Binder notebook: a two-helix minibinder against Clostridia RecX

The target is the regulatory protein RecX from Clostridia, possibly a single domain of it. RecX proteins are known as regulators of the recombinase RecA.

Target sequence: MVSDYPLDEERAKKAYETLVKYLAGSARSEQECKDKLYDKGFHKDEVDFAVSKAKGYRYVDDEEYVRTFLLFNKSRYGARKIIYKLTNEKGVDKNIVENIVFDEIDDDFELELAEKMARKFVKTKKIEDKSDSQKVGAHLFQKGFDWRIINKVMATLFDVYED

The binder is an 87-residue minibinder that meets the target with two helices.

Starting design: MKTEEEKEIEEFLEEERAELEEILRELKEKLEEAKEIIKKLEDNEDEELKEAVLFRISFWISMMADAAVEVAKESGNPELIEKILNE

Predicted structure:
Amino acid sequence: MVSDYPLDEERAKKAYETLVKYLAGSARSEQECKDKLYDKGFHKDEVDFAVSKAKGYRYVDDEEYVRTFLLFNKSRYGARKIIYKLTNEKGVDKNIVENIVFDEIDDDFELELAEKMARKFVKTKKIEDKSDSQKVGAHLFQKGFDWRIINKVMATLFDVYED
Amino acid sequence: MKTEEEKEIEEFLEEERAELEEILRELKEKLEEAKEIIKKLEDNEDEELKEAVLFRISFWISMMADAAVEVAKESGNPELIEKILNE
Repeated sequence: MVSDYPLDEERAKKAYETLVKYLAGSARSEQECKDKLYDKGFHKDEVDFAVSKAKGYRYVDDEEYVRTFLLFNKSRYGARKIIYKLTNEKGVDKNIVENIVFDEIDDDFELELAEKMARKFVKTKKIEDKSDSQKVGAHLFQKGFDWRIINKVMATLFDVYED
Repeated sequence: MKTEEEKEIEEFLEEERAELEEILRELKEKLEEAKEIIKKLEDNEDEELKEAVLFRISFWISMMADAAVEVAKESGNPELIEKILNE
């Protein structure tokens, strides 16, 4: 049934109660909250009400979500993979993600992290030959570093012709 | 040749396991800190403060736990999570 009725106050209250229970179980992005309520059968106006109310109490805050995600993940991935996970897997707005990621992760941080990971990989795989260096680049790409960072790390480890 | 390749895989997995153990140890420490905070809050009469603090603790711990789960998946050793969390 499609109807232009005013907001059903009992359904809106139930949507908010459902959302609070969902938030008590784990940190959630705004999109995850909306998806959960739609899966429970709530309508757009009821979902919007519940999410807006939760945002007013700061129980839903995508900027805080991104900053906390970085706290626990920035030492494990390059910026490209962090952005992918937050935007594609968690549904956070791309502008919010990119603004915070590029503010908190600069080239020096990424170079140090990528070099640390590359040196660990080289030691683990006992890569001694320059011809096997492509494996290091592929590993760094899988960890989420872009080609600019990868090329600098590879030049440091295997090639002095960078300049 | 097969043996040498298997050794390289085992060393890689052992280093991933060590990284996982470090993250899980940190998580366990943070869980113990959270338990102490929750115990101090049990007698507090300010219900809004208790709710806000518990929400922040739950939010923070769940994201740390999610990071540990991803490490375990990448290491191929999900059993290690159960061992550390059950201690």

All structures and outcomes here are computed, not measured, and whether any of these designs really binds is unknown.

In the starting model, helix 2 does most of the work. Its F59, W60 and M63 lie over a largely greasy target surface that includes A27, Y65, T68, F69, L71 and F72. S58 and S62 hydrogen-bond to the target's A24–A27 stretch, R56 pairs with the target's E64, and E74 pairs with its R76. On helix 1, F12 touches the target's F121, K125 and H139, while E15 and E19 face its K120. This design is the first running best, and each round mutates the running best of that moment.

Round 1. Carrying S to P at position 62 and V to Q at position 71, the binder is predicted to attach to the target far less firmly, so the running best stays. S62 hydrogen-bonds to the target's S26 and to the backbone of A27; V71 rests against R76. The variant's own contacts cannot be read with any confidence. Proline has no hydroxyl to replace serine's and fits poorly inside a helix, which may explain the drop, though the pair is not separated.

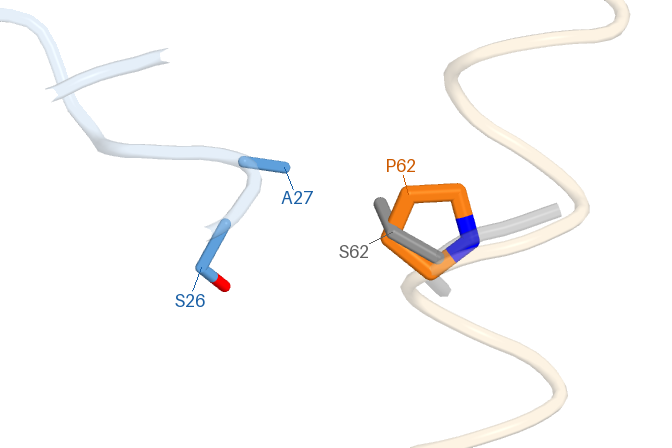
Close-up of S62P with the target's S26 and A27: old side chain gray, new one orange, target residues blue. In every panel, a dashed line is a polar contact in that particular model; the discussion ignores those that don't recur across predictions.

Round 2. Against the running best, F to V at position 59 with V to D at position 71 is predicted to leave a poorer binder, and neither mutation is kept. F59 sits mid-helix 2 against the target's A27, E64, Y65 and T68, and V71 again touches R76. The model gives no dependable placement for the new side chains. Valine is smaller than phenylalanine and has no ring, so it probably fills less of this pocket; what D71 contributes is unknown.

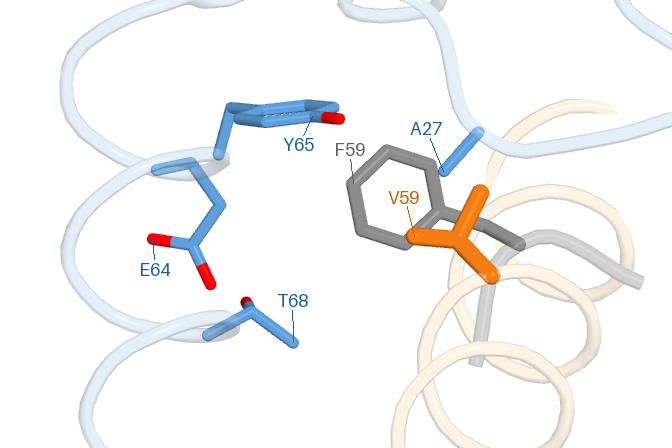
Close-up of F59V with the target's A27, E64, Y65 and T68.

Round 3. With F to L at position 59 and E to L at position 74, the binder likely ranks far below the running best, which is unchanged. F59 has the same four neighbors as before. E74, near the end of helix 2, forms a salt bridge with the target's R76 and a hydrogen bond with Y77. The new contacts are again uncertain, but leucine has no charge to offer R76 and no aromatic ring for the F59 site. Either loss could matter.

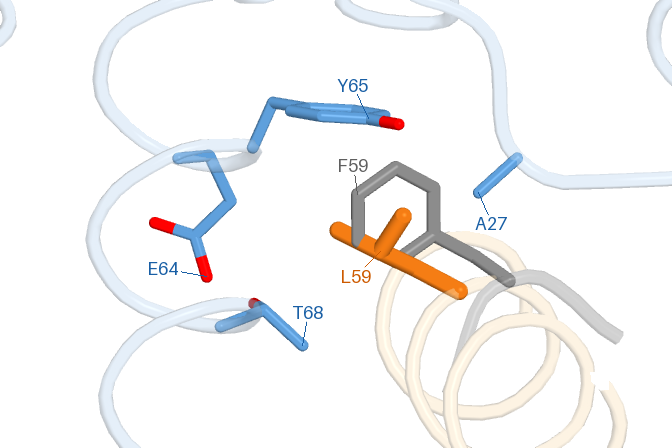
Close-up of F59L with the target's A27, E64, Y65 and T68.

Round 4. On this prediction, S to F at position 58 together with M to V at position 63 would make binding weaker; the running best stands. S58 hydrogen-bonds to the backbone of the target's A24, and M63 reaches A27, Y65, T68, F69 and F72. How the variant sits is unclear. Phenylalanine cannot make serine's side-chain hydrogen bond, and valine is shorter than methionine, so both changes plausibly cost something.

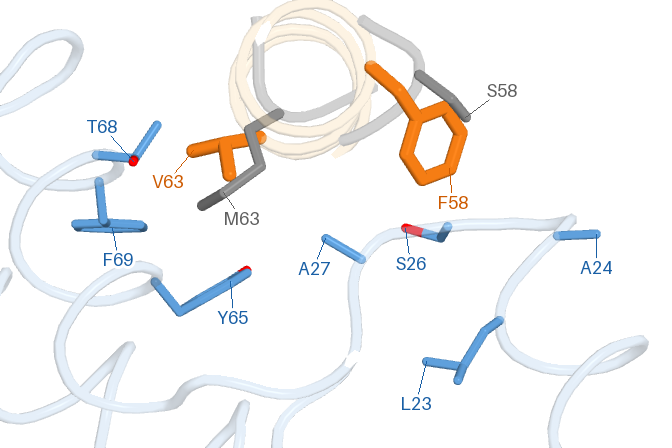
Close-up of M63V and S58F with nearby target residues, including A24, A27, Y65 and F69.

Round 5. There is reason to expect, from the model, that F to W at position 12 plus F to A at position 55 makes binding to the target weaker, and the running best is kept. F12 on helix 1 touches the target's F121, K125 and H139; F55 on helix 2 lies on Y59. The variant has no trustworthy pose. Alanine is probably too small to cover Y59 as phenylalanine does, but the effect of W12 cannot be told apart from it.

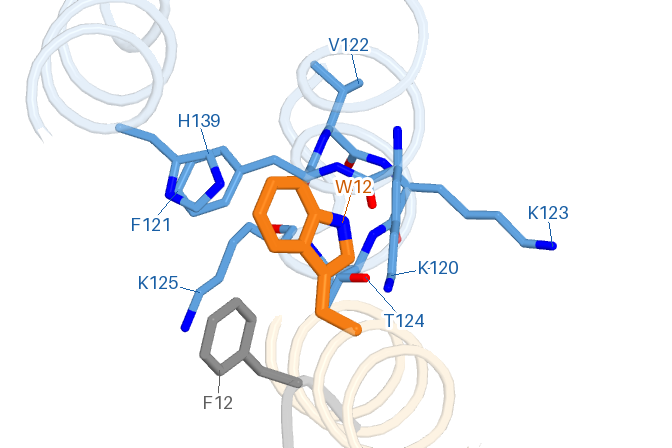
Close-up of F12W, the variant laid onto the earlier design's pose, with target residues including F121, K125 and H139.

Round 6. Carrying E to Y at position 51 and E to F at position 74, the binder is predicted to attach far less firmly, so nothing is carried forward. E51 is only marginally in contact with the target's Y59, while E74 holds R76 and Y77. The replacement contacts are not resolved. As with leucine in round 3, phenylalanine brings no negative charge to R76, a likely though unisolated reason.

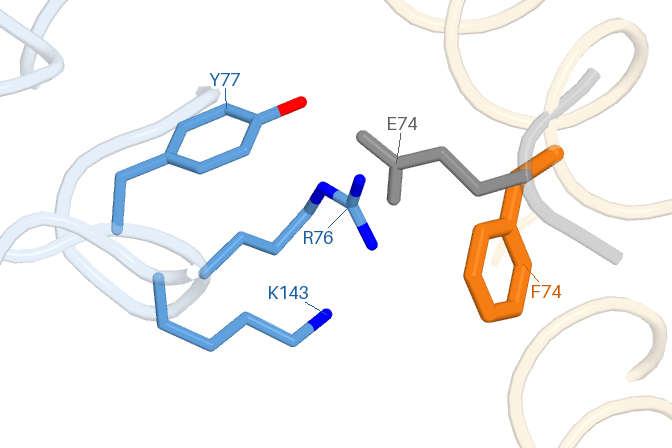
Close-up of E74F, the variant laid onto the earlier design's pose, with the target's R76, Y77 and K143.

Round 7. Against the running best, R to P at position 56 with W to E at position 60 is predicted to leave a poorer binder, and the running best remains. R56 pairs with the target's E64, and W60 covers L71 and F72. The model does not settle on a position for the variant. Proline removes the positive charge facing E64, and glutamate puts a charge where a large aromatic met greasy residues; both seem unhelpful.

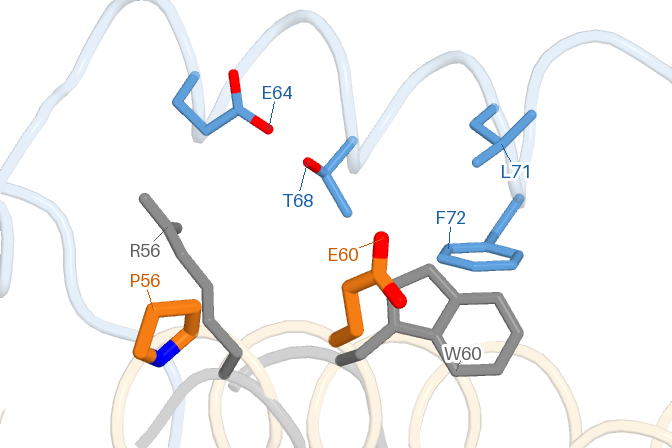
Close-up of W60E and R56P with the target's E64, T68, L71 and F72.

Round 8. With E to K at position 11 left aside and the actual pair being E to Y at position 11 and E to K at position 74, the binder likely ranks far below the running best. 

To state that round cleanly: the two mutations are E to Y at position 11 and E to K at position 74, nothing else, and neither is kept. E11, on helix 1, just grazes the target's T124; E74 holds R76 and Y77. No reliable new contacts emerge. Lysine turns an attraction to R76 into a likely repulsion, which fits the large predicted loss, although Y11 comes along with it.

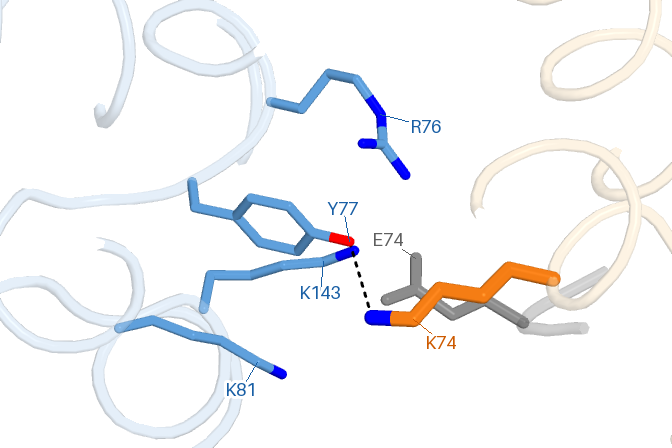
Close-up of E74K with the target's R76, Y77, K81 and K143.

Round 9. On this prediction, L to K at position 49 together with M to F at position 63 would make binding weaker, and the running best stays. L49 has no lasting contact with the target, while M63 touches A27, Y65, T68, F69 and F72. The variant's placement is doubtful. Phenylalanine is greasy but stiffer than methionine, so it may fit this crowded spot less well; K49 could also contribute.

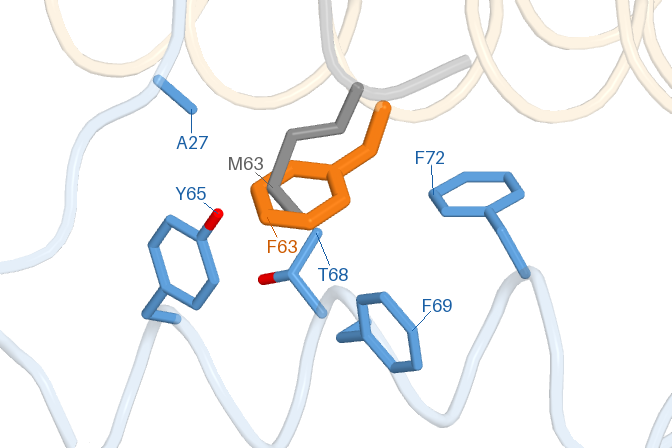
Close-up of M63F with the target's A27, Y65, T68, F69 and F72.

Round 10. There is reason to expect that E to A at position 29 plus F to I at position 55 makes binding to the target far stronger, by the model's estimate, and both mutations are carried forward. Position 29 on helix 1 touches nothing on the target before or after. I55 keeps the contact with Y59 and adds L23, and nearby E51 now meets V20 and hydrogen-bonds to Y59. A branched greasy side chain seems to suit this site, though the pair is not tested apart.

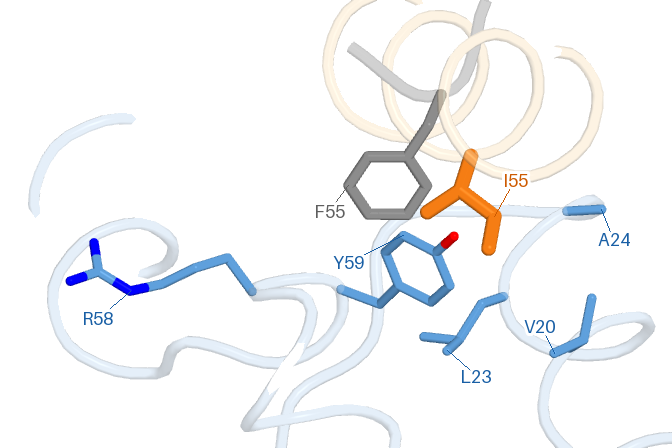
Close-up of F55I with nearby target residues, including V20, L23 and Y59.

Round 11. Carrying A to I at position 67 and E to Q at position 74, the binder is predicted to attach far less firmly, so the round 10 design remains the running best. A67 lies on the target's F72, and its backbone hydrogen-bonds to R76. I67 keeps F72 and adds N73 but loses that hydrogen bond. Q74 gives up the salt bridge with R76 and only grazes Y77 and K143. Losing the negative charge is a plausible cause, with the bulkier I67 also suspect.

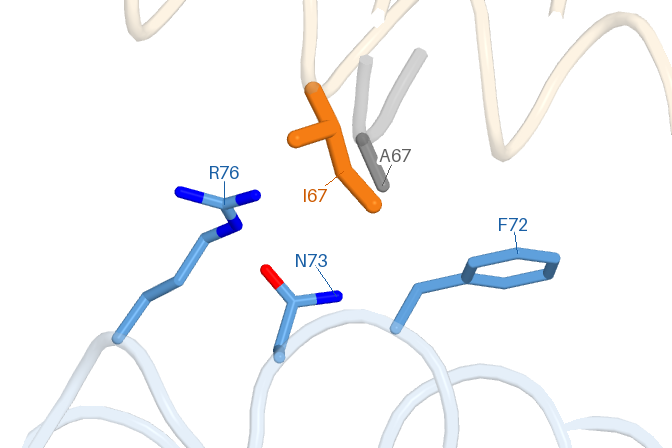
Close-up of A67I with the target's F72, N73 and R76.

Round 12. Against the running best, I to F at position 23 with E to D at position 74 is predicted to leave a better binder, and both are carried forward. I23, on helix 1, has no steady contact; F23 gains the target's F72, ring near ring. D74 is shorter and, in this model, loses the salt bridge with R76, grazing Y77 and K143 instead, while A67's backbone hydrogen bond to R76 also goes. The new greasy contact may outweigh those losses, and D74 at least stays negative beside basic residues.

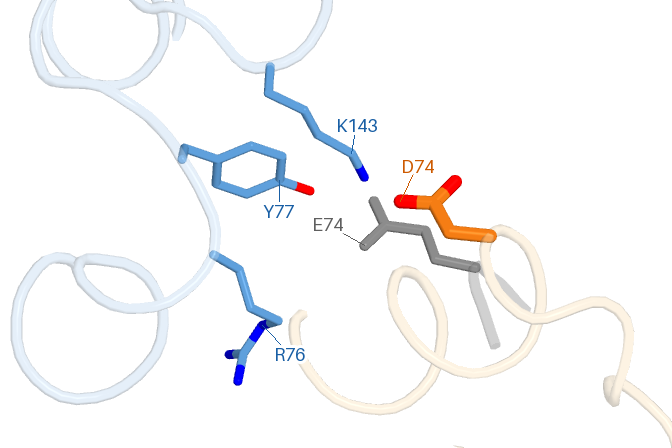
Close-up of E74D with the target's R76, Y77 and K143.

Round 13. With E to D at position 6 and E to A at position 22, the binder likely ranks alongside the running best, which is left as it was. Both positions are on helix 1, and neither has a steady target contact before or after. The flat prediction fits their distance from the interface.

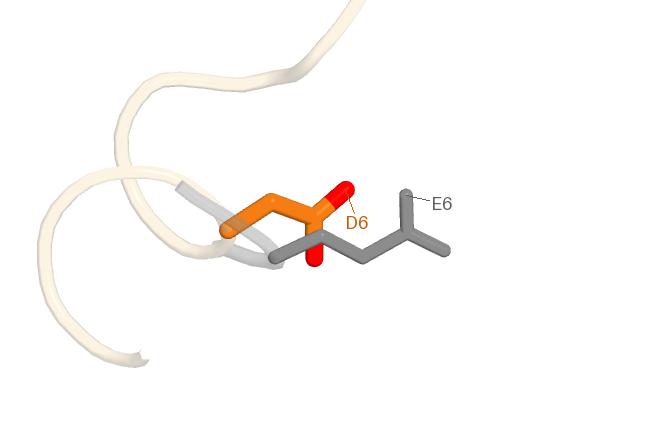
Close-up of E6D, the old binder laid onto the new pose, with no target residue near enough to draw.

Round 14. On this prediction, L to D at position 54 together with M to L at position 64 would make binding far weaker, and the running best holds. L54 touches the target's A24, and D54 touches nothing steadily. L64 keeps M64's contact with F72. Elsewhere, F23 loses F72, and S58 loses its hydrogen bonds to the backbones of G25 and S26. A charged side chain in a greasy position is the likelier culprit, but the pair leaves that unproven.

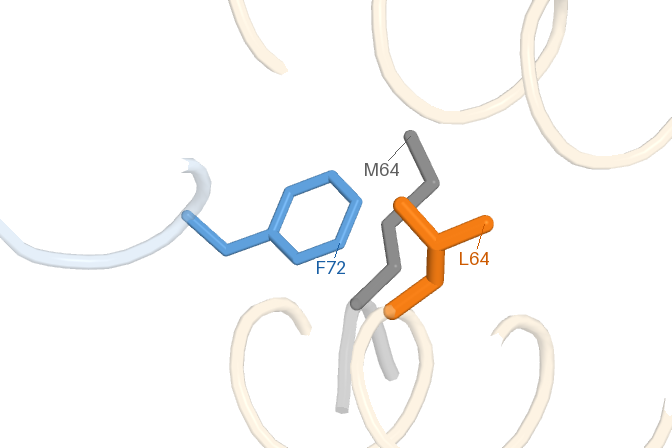
Close-up of M64L with the target's F72.

Round 15. There is reason to expect that D to E at position 66 plus V to Q at position 71 makes binding to the target stronger, as modelled, and both are carried forward. D66 has no steady contact, whereas the longer E66 forms a salt bridge with the target's K90. Q71 still rests against R76, as V71 did, and E48 now touches Y57. The new charge pair is a reasonable explanation, though not an isolated one.

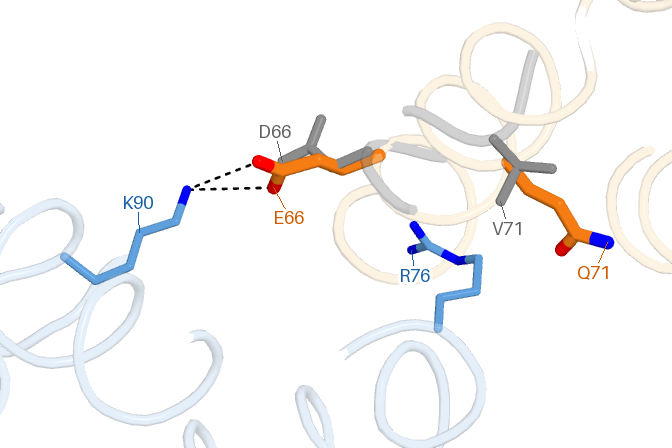
Close-up of V71Q and D66E with the target's R76 and K90.

Round 16. Carrying E to R at position 66 and E to A at position 70, the binder is predicted to attach with about equal firmness, so the running best keeps E66 and E70. E66 pairs with K90; R66 instead hydrogen-bonds to S26, Y65 and the backbone of A27, but sits near the like charges of R28 and K90. These gains and costs may cancel. Position 70 only skims R76 and Y77 either way.

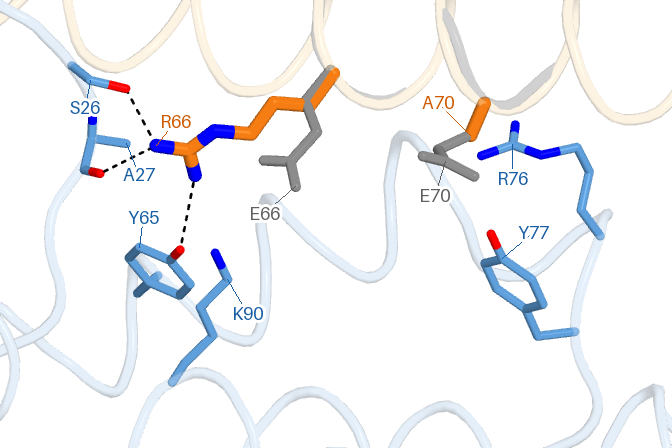
Close-up of E66R and E70A with nearby target residues, including S26, Y65, R76 and K90.

Round 17. Against the running best, E to S at position 5 with E to D at position 16 is predicted to leave the binder about unchanged, and neither is adopted. E5 only brushes the target's K126, and S5 loses even that. D16 keeps E16's salt bridge with K120, since both are acids. E48's hydrogen bond to Y57 disappears, with no clear predicted cost.

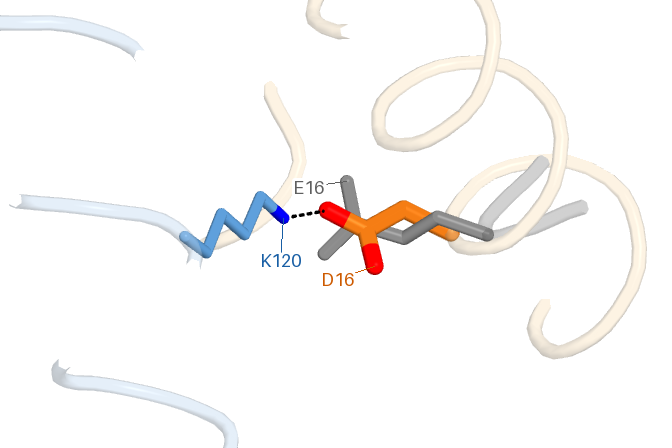
Close-up of E16D with the target's K120.

The overall best is therefore the round 15 design, which is predicted to be a far better binder than the start. It carries I23F, E29A, F55I, D66E, V71Q and E74D.

Final design: MKTEEEKEIEEFLEEERAELEEFLRELKAKLEEAKEIIKKLEDNEDEELKEAVLIRISFWISMMAEAAVEQAKDSGNPELIEKILNE

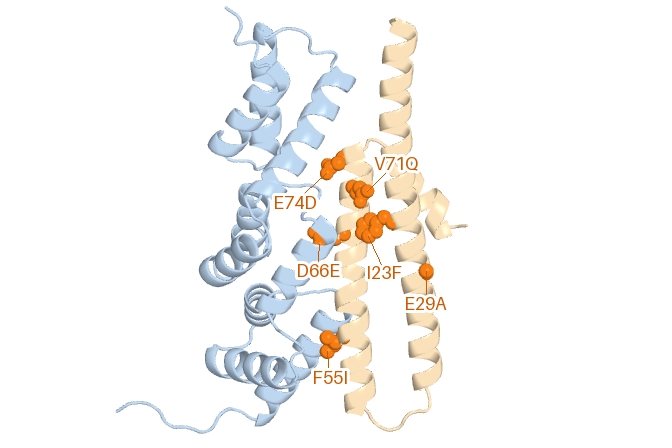
The whole final complex, target pale blue and binder pale orange, with the side chains that differ from the start as orange spheres.

What this target wants from a binder, as far as these predictions go, is a greasy helix 2 with charges placed around it. Position 59 favors phenylalanine over valine or leucine, and position 63 favors methionine over valine or phenylalanine, though each alternative came with a partner mutation. W60 covers T68, L71 and F72, and glutamate there looks unpromising. At position 55 isoleucine does well against L23 and Y59, while alanine does not. L54 is best kept greasy, and F23 on helix 1 appears to help by meeting F72.

The small polar residues S58 and S62 should probably stay, because they hydrogen-bond to the A24–A27 stretch; phenylalanine at 58 and proline at 62 both appear in weaker predicted designs. Around the greasy center, charge should oppose charge. R56 faces E64, E16 or D16 faces K120, and E66 faces K90, although arginine at 66 is predicted to do about as well. Position 74 gives the most consistent lesson: leucine, phenylalanine, lysine and glutamine all appear in far weaker predicted designs, while aspartate sits in a better one and pairs with R76 in the final model. An acid there is favored. Position 71 tolerates glutamine in the final design, and positions 6 and 22, away from the target, seem to matter little.